# A nanobody against a Dreissena polymorpha protein

The starting design was a 118-residue nanobody modelled against the cleavage/polyadenylation specificity factor A subunit N-terminal domain-containing protein of Dreissena polymorpha. All structures and effects on binding described here were computed predictions, and none was measured.

Target sequence: MLLCFAVDRCVVSPTGDKLYIINRLQHKLLTLARDGTLVATLTFPAVESPQDVHVTPACQVLLICGMQILQIDSEGRSKLATLVTDRDGVYFPLSVCFSSTTSSIIVGMLMNNNIMVFRVK

Starting nanobody: QVQLVESGGGLVQAGGSLRLSCVVSGSISSNYVNGWYRQAPGKQRELVAAIHSSGGTYYVDSVKGRFTISKDNAKKTVYLQMNSLKPEDTADYFCNLYDLYYRRYSVWGQGTQVTVSS

Co-folded model of the target and the binder:
């Protein structure tokens, strides 16, 4: 077995060439190549451990970390941008996905029955 | 398992203040949200305020500016300071914790009653 760590979330890139893995206890986003080789590790503060990851059809990596939604580069090596914060009305985000039909980021939140939708220009 | 014990409720005149305490025991991760909730007779339990383990806070509009949530990590205690109390704040108050690593709520406790007289 090539993986020796807990996997809390795993998503595959649209091209199938990358896997993005969340380890919540170690506060990491791991990026693997198709053959299972570890390409990158991105580590976060314990109190801002990654919660969810989603890859858009354009291979944009969206990551929930703390109270924010980040864009991570496709190689999993660095933060490109902070896309959504509590200033946008998102508190305690738990889940994120992207709708290509509406070009929107959809966010599910803890303690709230509402879904937040953010159109991408 | 996580246990929470609420205290500090009581009878107070409108315009008065109370401080609620929530003592947390048991094993929790370093990434969590503590919330204060309330339930008036015949109504659904509703969120009042919440604090993330990193210190970020959230308040419902009806209590903004009047209530303050805070924590003392050494005492494993979460506080709700309630100022300028109104009769509408009368309810059972409950503390709860959501562990963001395990994605689950703690068990609800017995709560603490707050009664605000006019």
């Amino acid at each position: 077995m090539l993986l020796c760590f807990a996997v809390d979330r795993c998503v595959v890139s649209p091209t199938g060439d990358k896997l993005y893995i969340i380890n919540r206890l170690q506060h990491k986003l791991l990026t693997l190549a198709r053959d299972g080789t570890l390409v990158a590790t991105l580590t976060f503060p314990a109190v801002e451990s990654p919660q969810d990851v989603h890859v858009t059809p354009a291979c944009q990596v969206l990551l929930i970390c703390g109270m924010q939604i980040l864009q991570i580069d496709s190689e999993g090596r660095s933060k490109l941008a902070t896309l959504v914060t509590d200033r946008d009305g998102v508190y305690f985000p738990l889940s994120v996905c992207f709708s290509s039909t509406t070009s929107s980021i959809i966010v599910g939140m803890l303690m709230n029955n509402n879904i937040m939708v953010f159109r991408v220009k | 398992q996580v246990q929470l014990v609420e205290s500090g409720g009581g009878l107070v005149q409108a315009g008065g203040s109370l401080r609620l305490s929530c003592v947390v025991s048991g094993s929790i991760s370093s990434n969590y949200v503590n919330g204060w909730y309330r339930q008036a007779p015949g109504k659904q339990r509703e969120l009042v305020a919440a604090i993330h383990s990193s210190g970020g806070t959230y308040y419902v509009d009806s209590v903004k500016g009047r209530f303050t949530i805070s924590k003392d990590n050494a005492k494993k205690t979460v506080y709700l300071q309630m100022n300028s109390l109104k009769p509408e704040d009368t309810a059972d108050y409950f503390c709860n914790l959501y562990d963001l690593y395990y994605r689950r709520y703690s068990v609800w406790g017995q709560g603490t009653q707050v009664t605000v007289s006019s």

Residues are numbered sequentially along each chain, not by an antibody scheme. The binder's V33, A50, H52 and Y58 gathered around target F92, while V33, Y98 and Y105 covered target L110. CDR2 also met the target's A46–S49 loop. CDR3 reached target R24, L25, Q51 and L94 through L100, Y101 and R103.

## Step 1: A50I

Binder A50, in CDR2, rested against target F92. In terms of predicted binding, A50I was a step backward from the starting design. No reliable pose emerged, so crowding of F92 by the larger, branched isoleucine was only a guess.

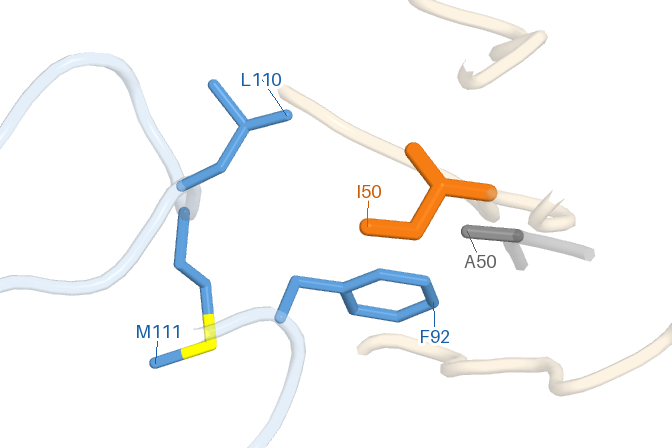
A50I near target F92, L110 and M111, with the old side chain gray, the new one orange and target residues blue. Each close-up shows one of several predicted models, with close polar atoms joined by dashes; the text follows the consensus of the predictions, so the two can differ.

## Step 2: H52V

Binder H52 touched target F92 and hydrogen-bonded to the backbone of V47. In this binder, H52V did not appreciably alter predicted binding, and histidine stayed. Valine lost the hydrogen bond but met target M67 as well as F92, so nonpolar contact may have made up the difference.

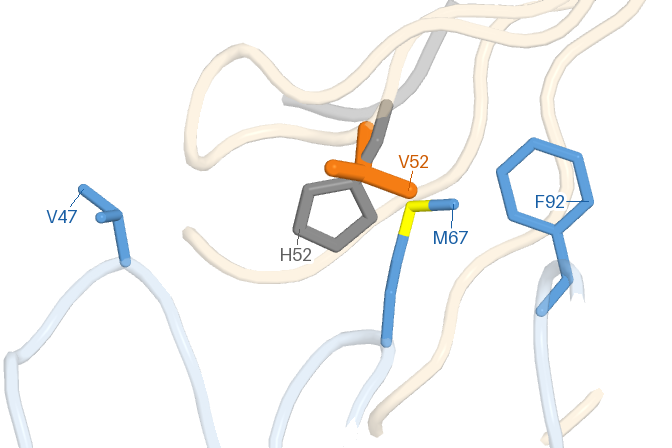
H52V with target V47, M67 and F92.

## Step 3: N31K

Binder N31, in CDR1, only grazed the target's A46–S49 loop and Q51. Grafting N31K onto the starting design loosened its modelled grip. The pose was too uncertain to assign contacts, though a long, charged lysine may have been hard to fit beside the loop.

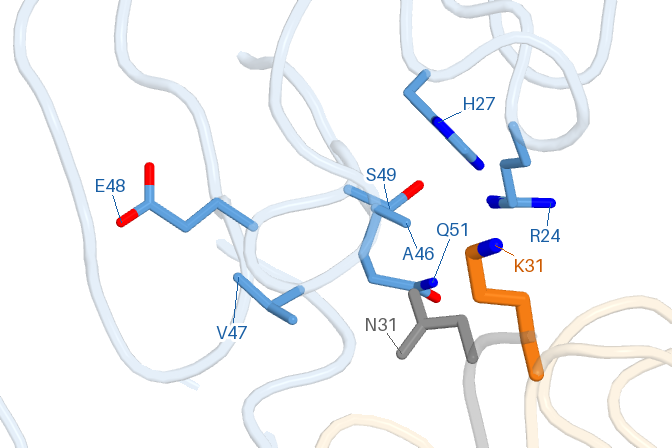
N31K with target R24, H27, A46–S49 and Q51.

## Step 4: Y101T

Binder Y101 lay against target R24, L25 and S49, with hydrogen bonds to H27 and the A46 backbone. In short, the prediction for Y101T was far better, and it became the best design so far.

Threonine kept only the R24 and L25 contacts. Elsewhere, binder H52 reached target G66, and binder S53 settled against V47 and bonded to its backbone. Removing the bulky ring plausibly let CDR2 sit closer, outweighing the tyrosine's own bonds.

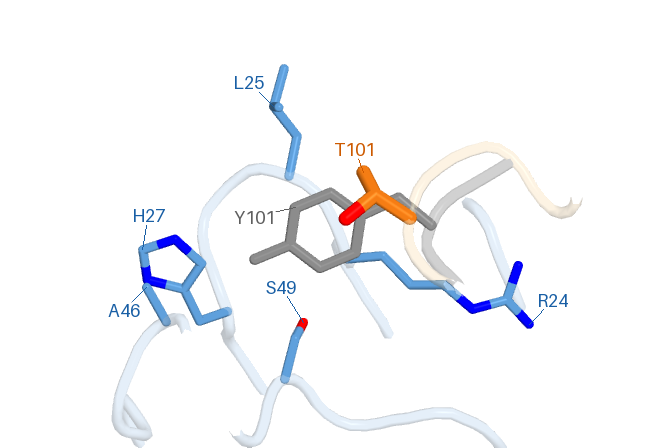
Y101T with target R24, L25, H27, A46 and S49.

## Step 5: R103Q

Binder R103 hydrogen-bonded to target Q51 and the backbones of Q51 and L94. It touched L94 and also the like-charged R24. R103Q was expected to leave binding about as it was, and was not kept.

Glutamine held no lasting contact, while binder N31 met target V47, Y102 met L25, and R104 moved near R24. These new contacts may have offset the lost bonds, but the charge conflict simply passed to another arginine.

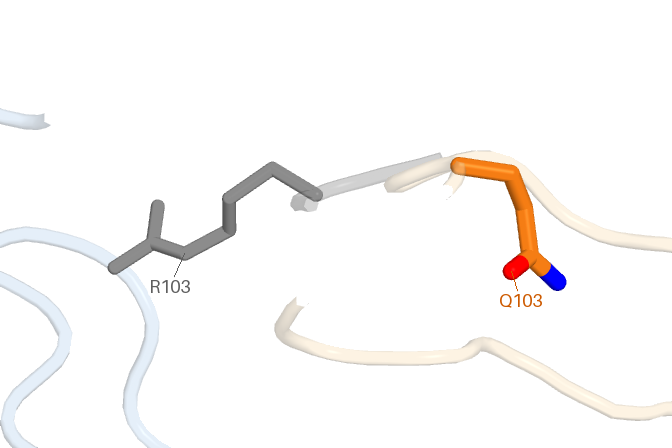
R103Q, with the old binder laid onto the new pose and no target residue near enough to draw.

## Step 6: L100Q

Binder L100 leaned on target Q51 and hydrogen-bonded to it through its own backbone. For computed binding, L100Q was a setback from the best design so far.

Glutamine still touched Q51, but the backbone bond disappeared, as did the CDR2 contacts gained in step 4. A new bond from binder S30 to the target's A46 backbone apparently did not compensate. Leucine may have helped hold CDR3 in position.

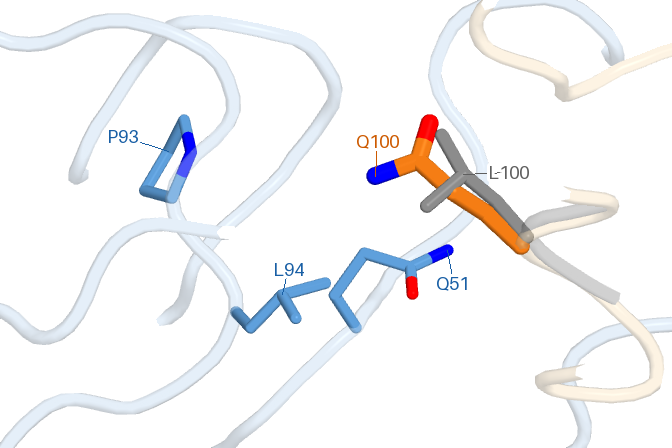
L100Q with target Q51, P93 and L94.

## Step 7: Y98L

Binder Y98 sat against target L110. Y98L sharply reduced predicted binding. Leucine still reached L110, but binder S54 lost its packing with target E48, and L100 its packing with Q51. The broad aromatic ring probably supported the wider interface in a way that a shorter hydrophobic side chain could not.

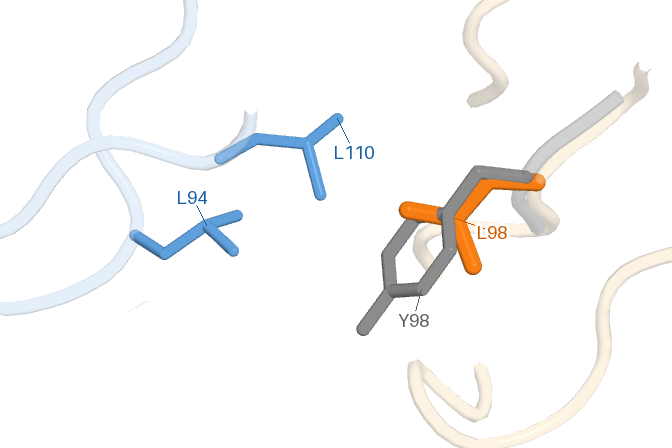
Y98L with target L94 and L110.

## Step 8: S54N

Binder S54, in CDR2, touched target V47 and E48. Adding S54N to the best design so far improved its modelled grip, and the mutation was carried forward with Y101T. Asparagine touched only E48, and binder H52 lost target G66, so the contacts did not explain the gain.

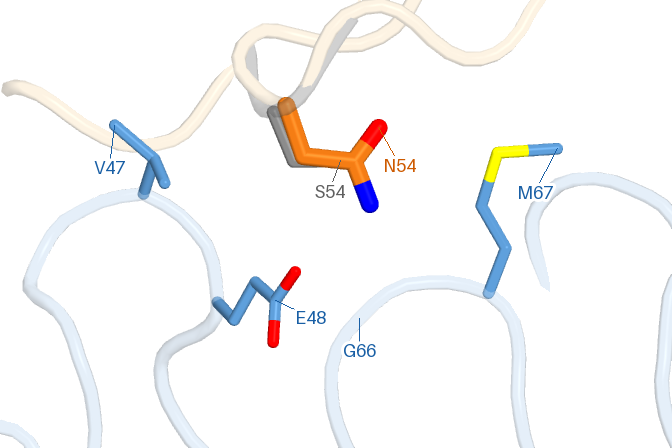
S54N with target V47, E48, G66 and M67.

## Step 9: S53H

Binder S53 nestled against target V47 and hydrogen-bonded to its backbone. In a word, the prediction for S53H was worse. Histidine kept the contact without the bond. Binder N31 gained target V47, but H52 lost M67 and N54 lost E48, suggesting that the ring had displaced CDR2.

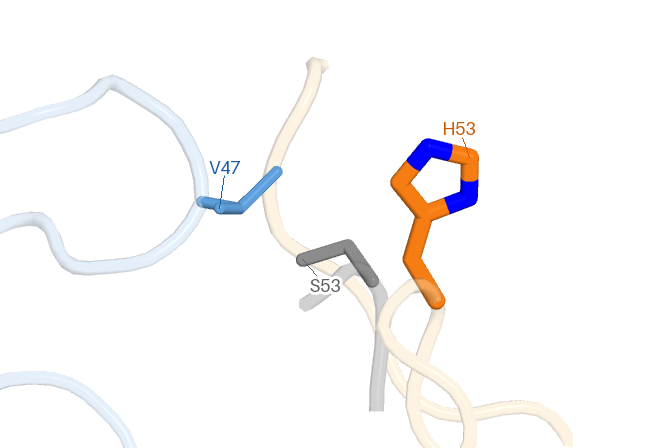
S53H with target V47.

## Step 10: Y98Q

Binder Y98, still resting on target L110, was changed to a flexible polar residue. Y98Q was expected to weaken binding greatly.

Glutamine retained L110, yet binder S53 let go of target V47, and N54 of E48. Both a nonpolar and a polar replacement had now cost distant contacts, which pointed to tyrosine's size and shape as what mattered.

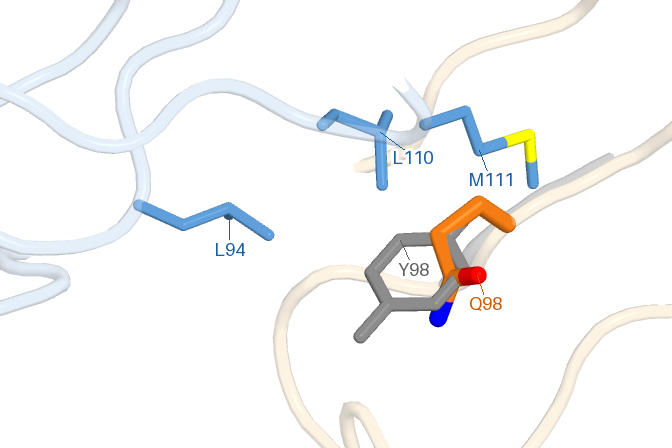
Y98Q with target L94, L110 and M111.

## Step 11: N31S

By now binder N31 rested on target S49. In terms of predicted binding, N31S was an improvement over the best design so far, and it joined Y101T+S54N.

Serine kept that contact and added hydrogen bonds to the backbones of target V47 and S49. Binder H52 gained target E48 and G66, and Y98 gained L94. The short side chain likely let the target loop approach while offering its backbone a hydroxyl partner.

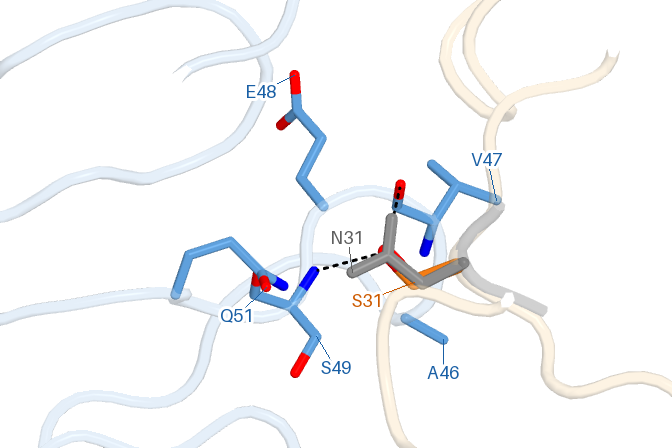
N31S with target A46–S49 and Q51.

## Step 12: N54S

Binder N54 now both touched and hydrogen-bonded to target E48. Restoring serine with N54S left computed binding essentially unaltered, and asparagine was retained.

Serine touched E48 without the bond, and binder H52 lost its E48 contact. Asparagine's earlier advantage seemed to depend on context, perhaps mattering less once binder S31 held the same loop.

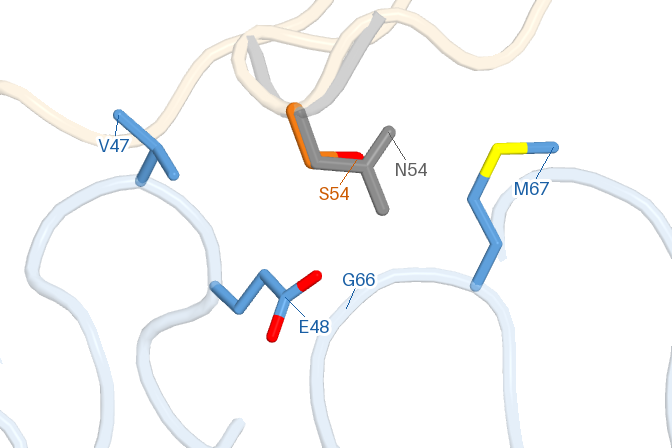
N54S with target V47, E48, G66 and M67.

## Step 13: R104T

Binder R104, in CDR3, had no persistent partner on the target. Grafting R104T onto the best design so far left its predicted grip unchanged, and arginine stayed. Threonine found no partner either, consistent with a position outside the interface in this pose.

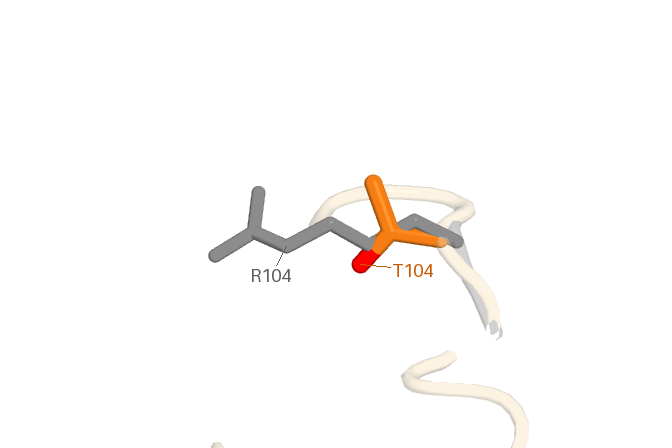
R104T, with no target residue near enough to draw.

## Step 14: S31F

Binder S31 touched target S49 and bonded to the backbones of V47 and S49. Summed up briefly, the computed outcome of S31F was far worse.

Phenylalanine spread over target V47, E48, S49 and Q51 but made neither bond. Although binder N54 gained target V47, S30 lost its packing with A46, and H52 lost E48 and G66. Together with the lysine result, this suggested a site too tight for large side chains.

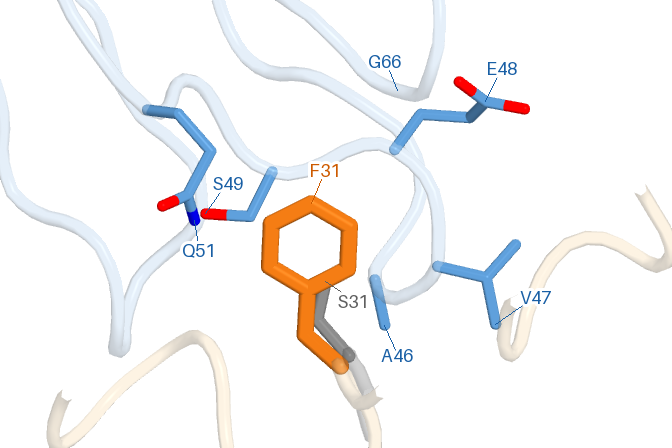
S31F with target A46–S49, Q51 and G66.

## Step 15: S30F

Binder S30 touched target A46 and hydrogen-bonded to its backbone. S30F was expected to leave binding much as it was, and was not adopted. Phenylalanine stayed against A46 without the bond, and binder H52 lost target E48. Position 30 apparently had room for a ring that its neighbour could not accept.

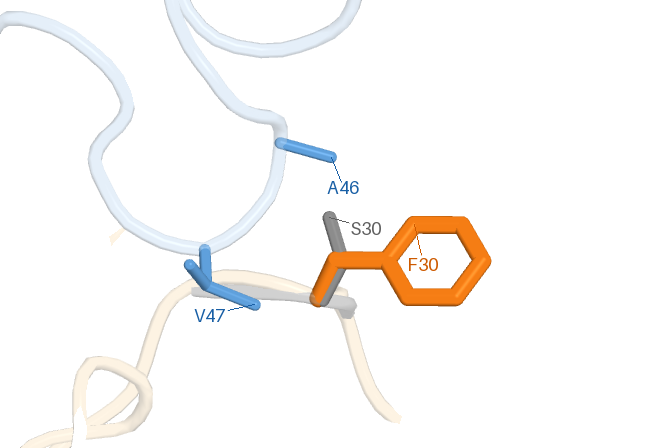
S30F with target A46 and V47.

## Step 16: S53Y

Binder S53 still held target V47 through packing and a backbone hydrogen bond. For predicted binding, S53Y was a step backward from the best design so far.

Tyrosine touched target A46 and V47 and bonded to the A46 and S49 backbones. Binder N54 gained V47, and S30 bonded to target H27 while losing its packing with A46. However, binder S31 lost both bonds to the target backbone. As with histidine, a ring here seemed to disrupt its neighbours' contacts.

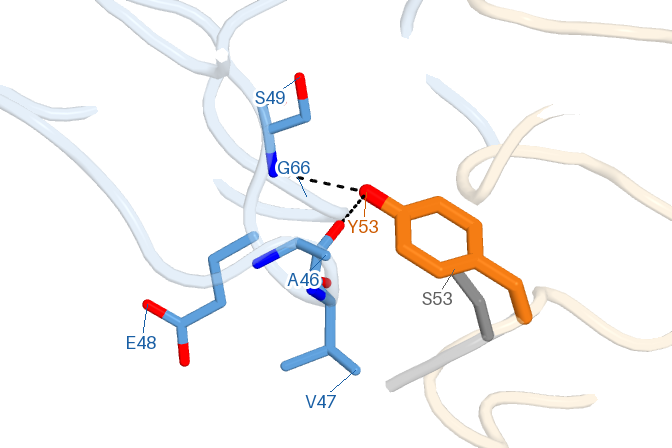
S53Y with target A46–S49 and G66.

## The resulting design: N31S+S54N+Y101T

The best design overall carried N31S+S54N+Y101T. It was predicted to bind far better than the start, and its interface was modelled with confidence.

Final nanobody: QVQLVESGGGLVQAGGSLRLSCVVSGSISSSYVNGWYRQAPGKQRELVAAIHSNGGTYYVDSVKGRFTISKDNAKKTVYLQMNSLKPEDTADYFCNLYDLTYRRYSVWGQGTQVTVSS

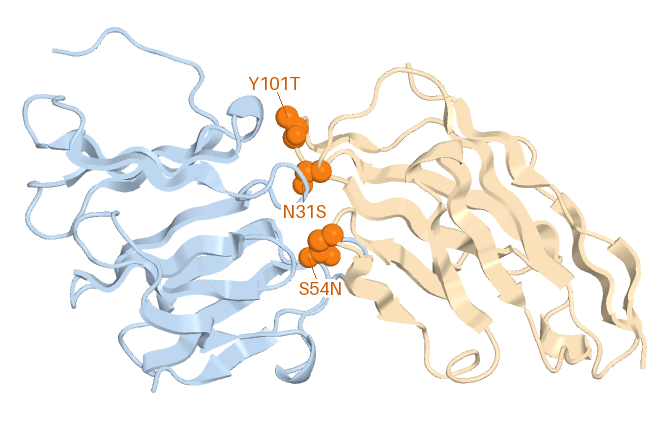
The whole final complex, with the target pale blue, the binder pale orange and the side chains changed by N31S+S54N+Y101T as orange spheres.

## What this target wants from a binder

The predictions favored small polar side chains against the backbone of the target's A46–S49 loop, particularly serine at binder positions 31 and 53. They strongly preferred compact threonine to tyrosine at binder 101, beside target R24 and L25. Asparagine at binder 54, facing target E48, helped in one background and was about equal to serine in another.

Target F92 and L110 remained covered by binder V33, A50, H52, Y58, Y98 and Y105, though V33, Y58 and Y105 were never varied. The predictions favored keeping the aromatic tyrosine at 98, the small alanine at 50, and leucine at 100 with its backbone bond to target Q51. Binder positions 30, 52, 103 and 104 each tolerated the one replacement tried.

The changes to avoid, by these predictions, were bulk at binder 31, 50 or 53, loss of the ring at 98, and glutamine at 100. A side chain that touched more of the target often fared worse than a smaller one that let its neighbours make their own contacts.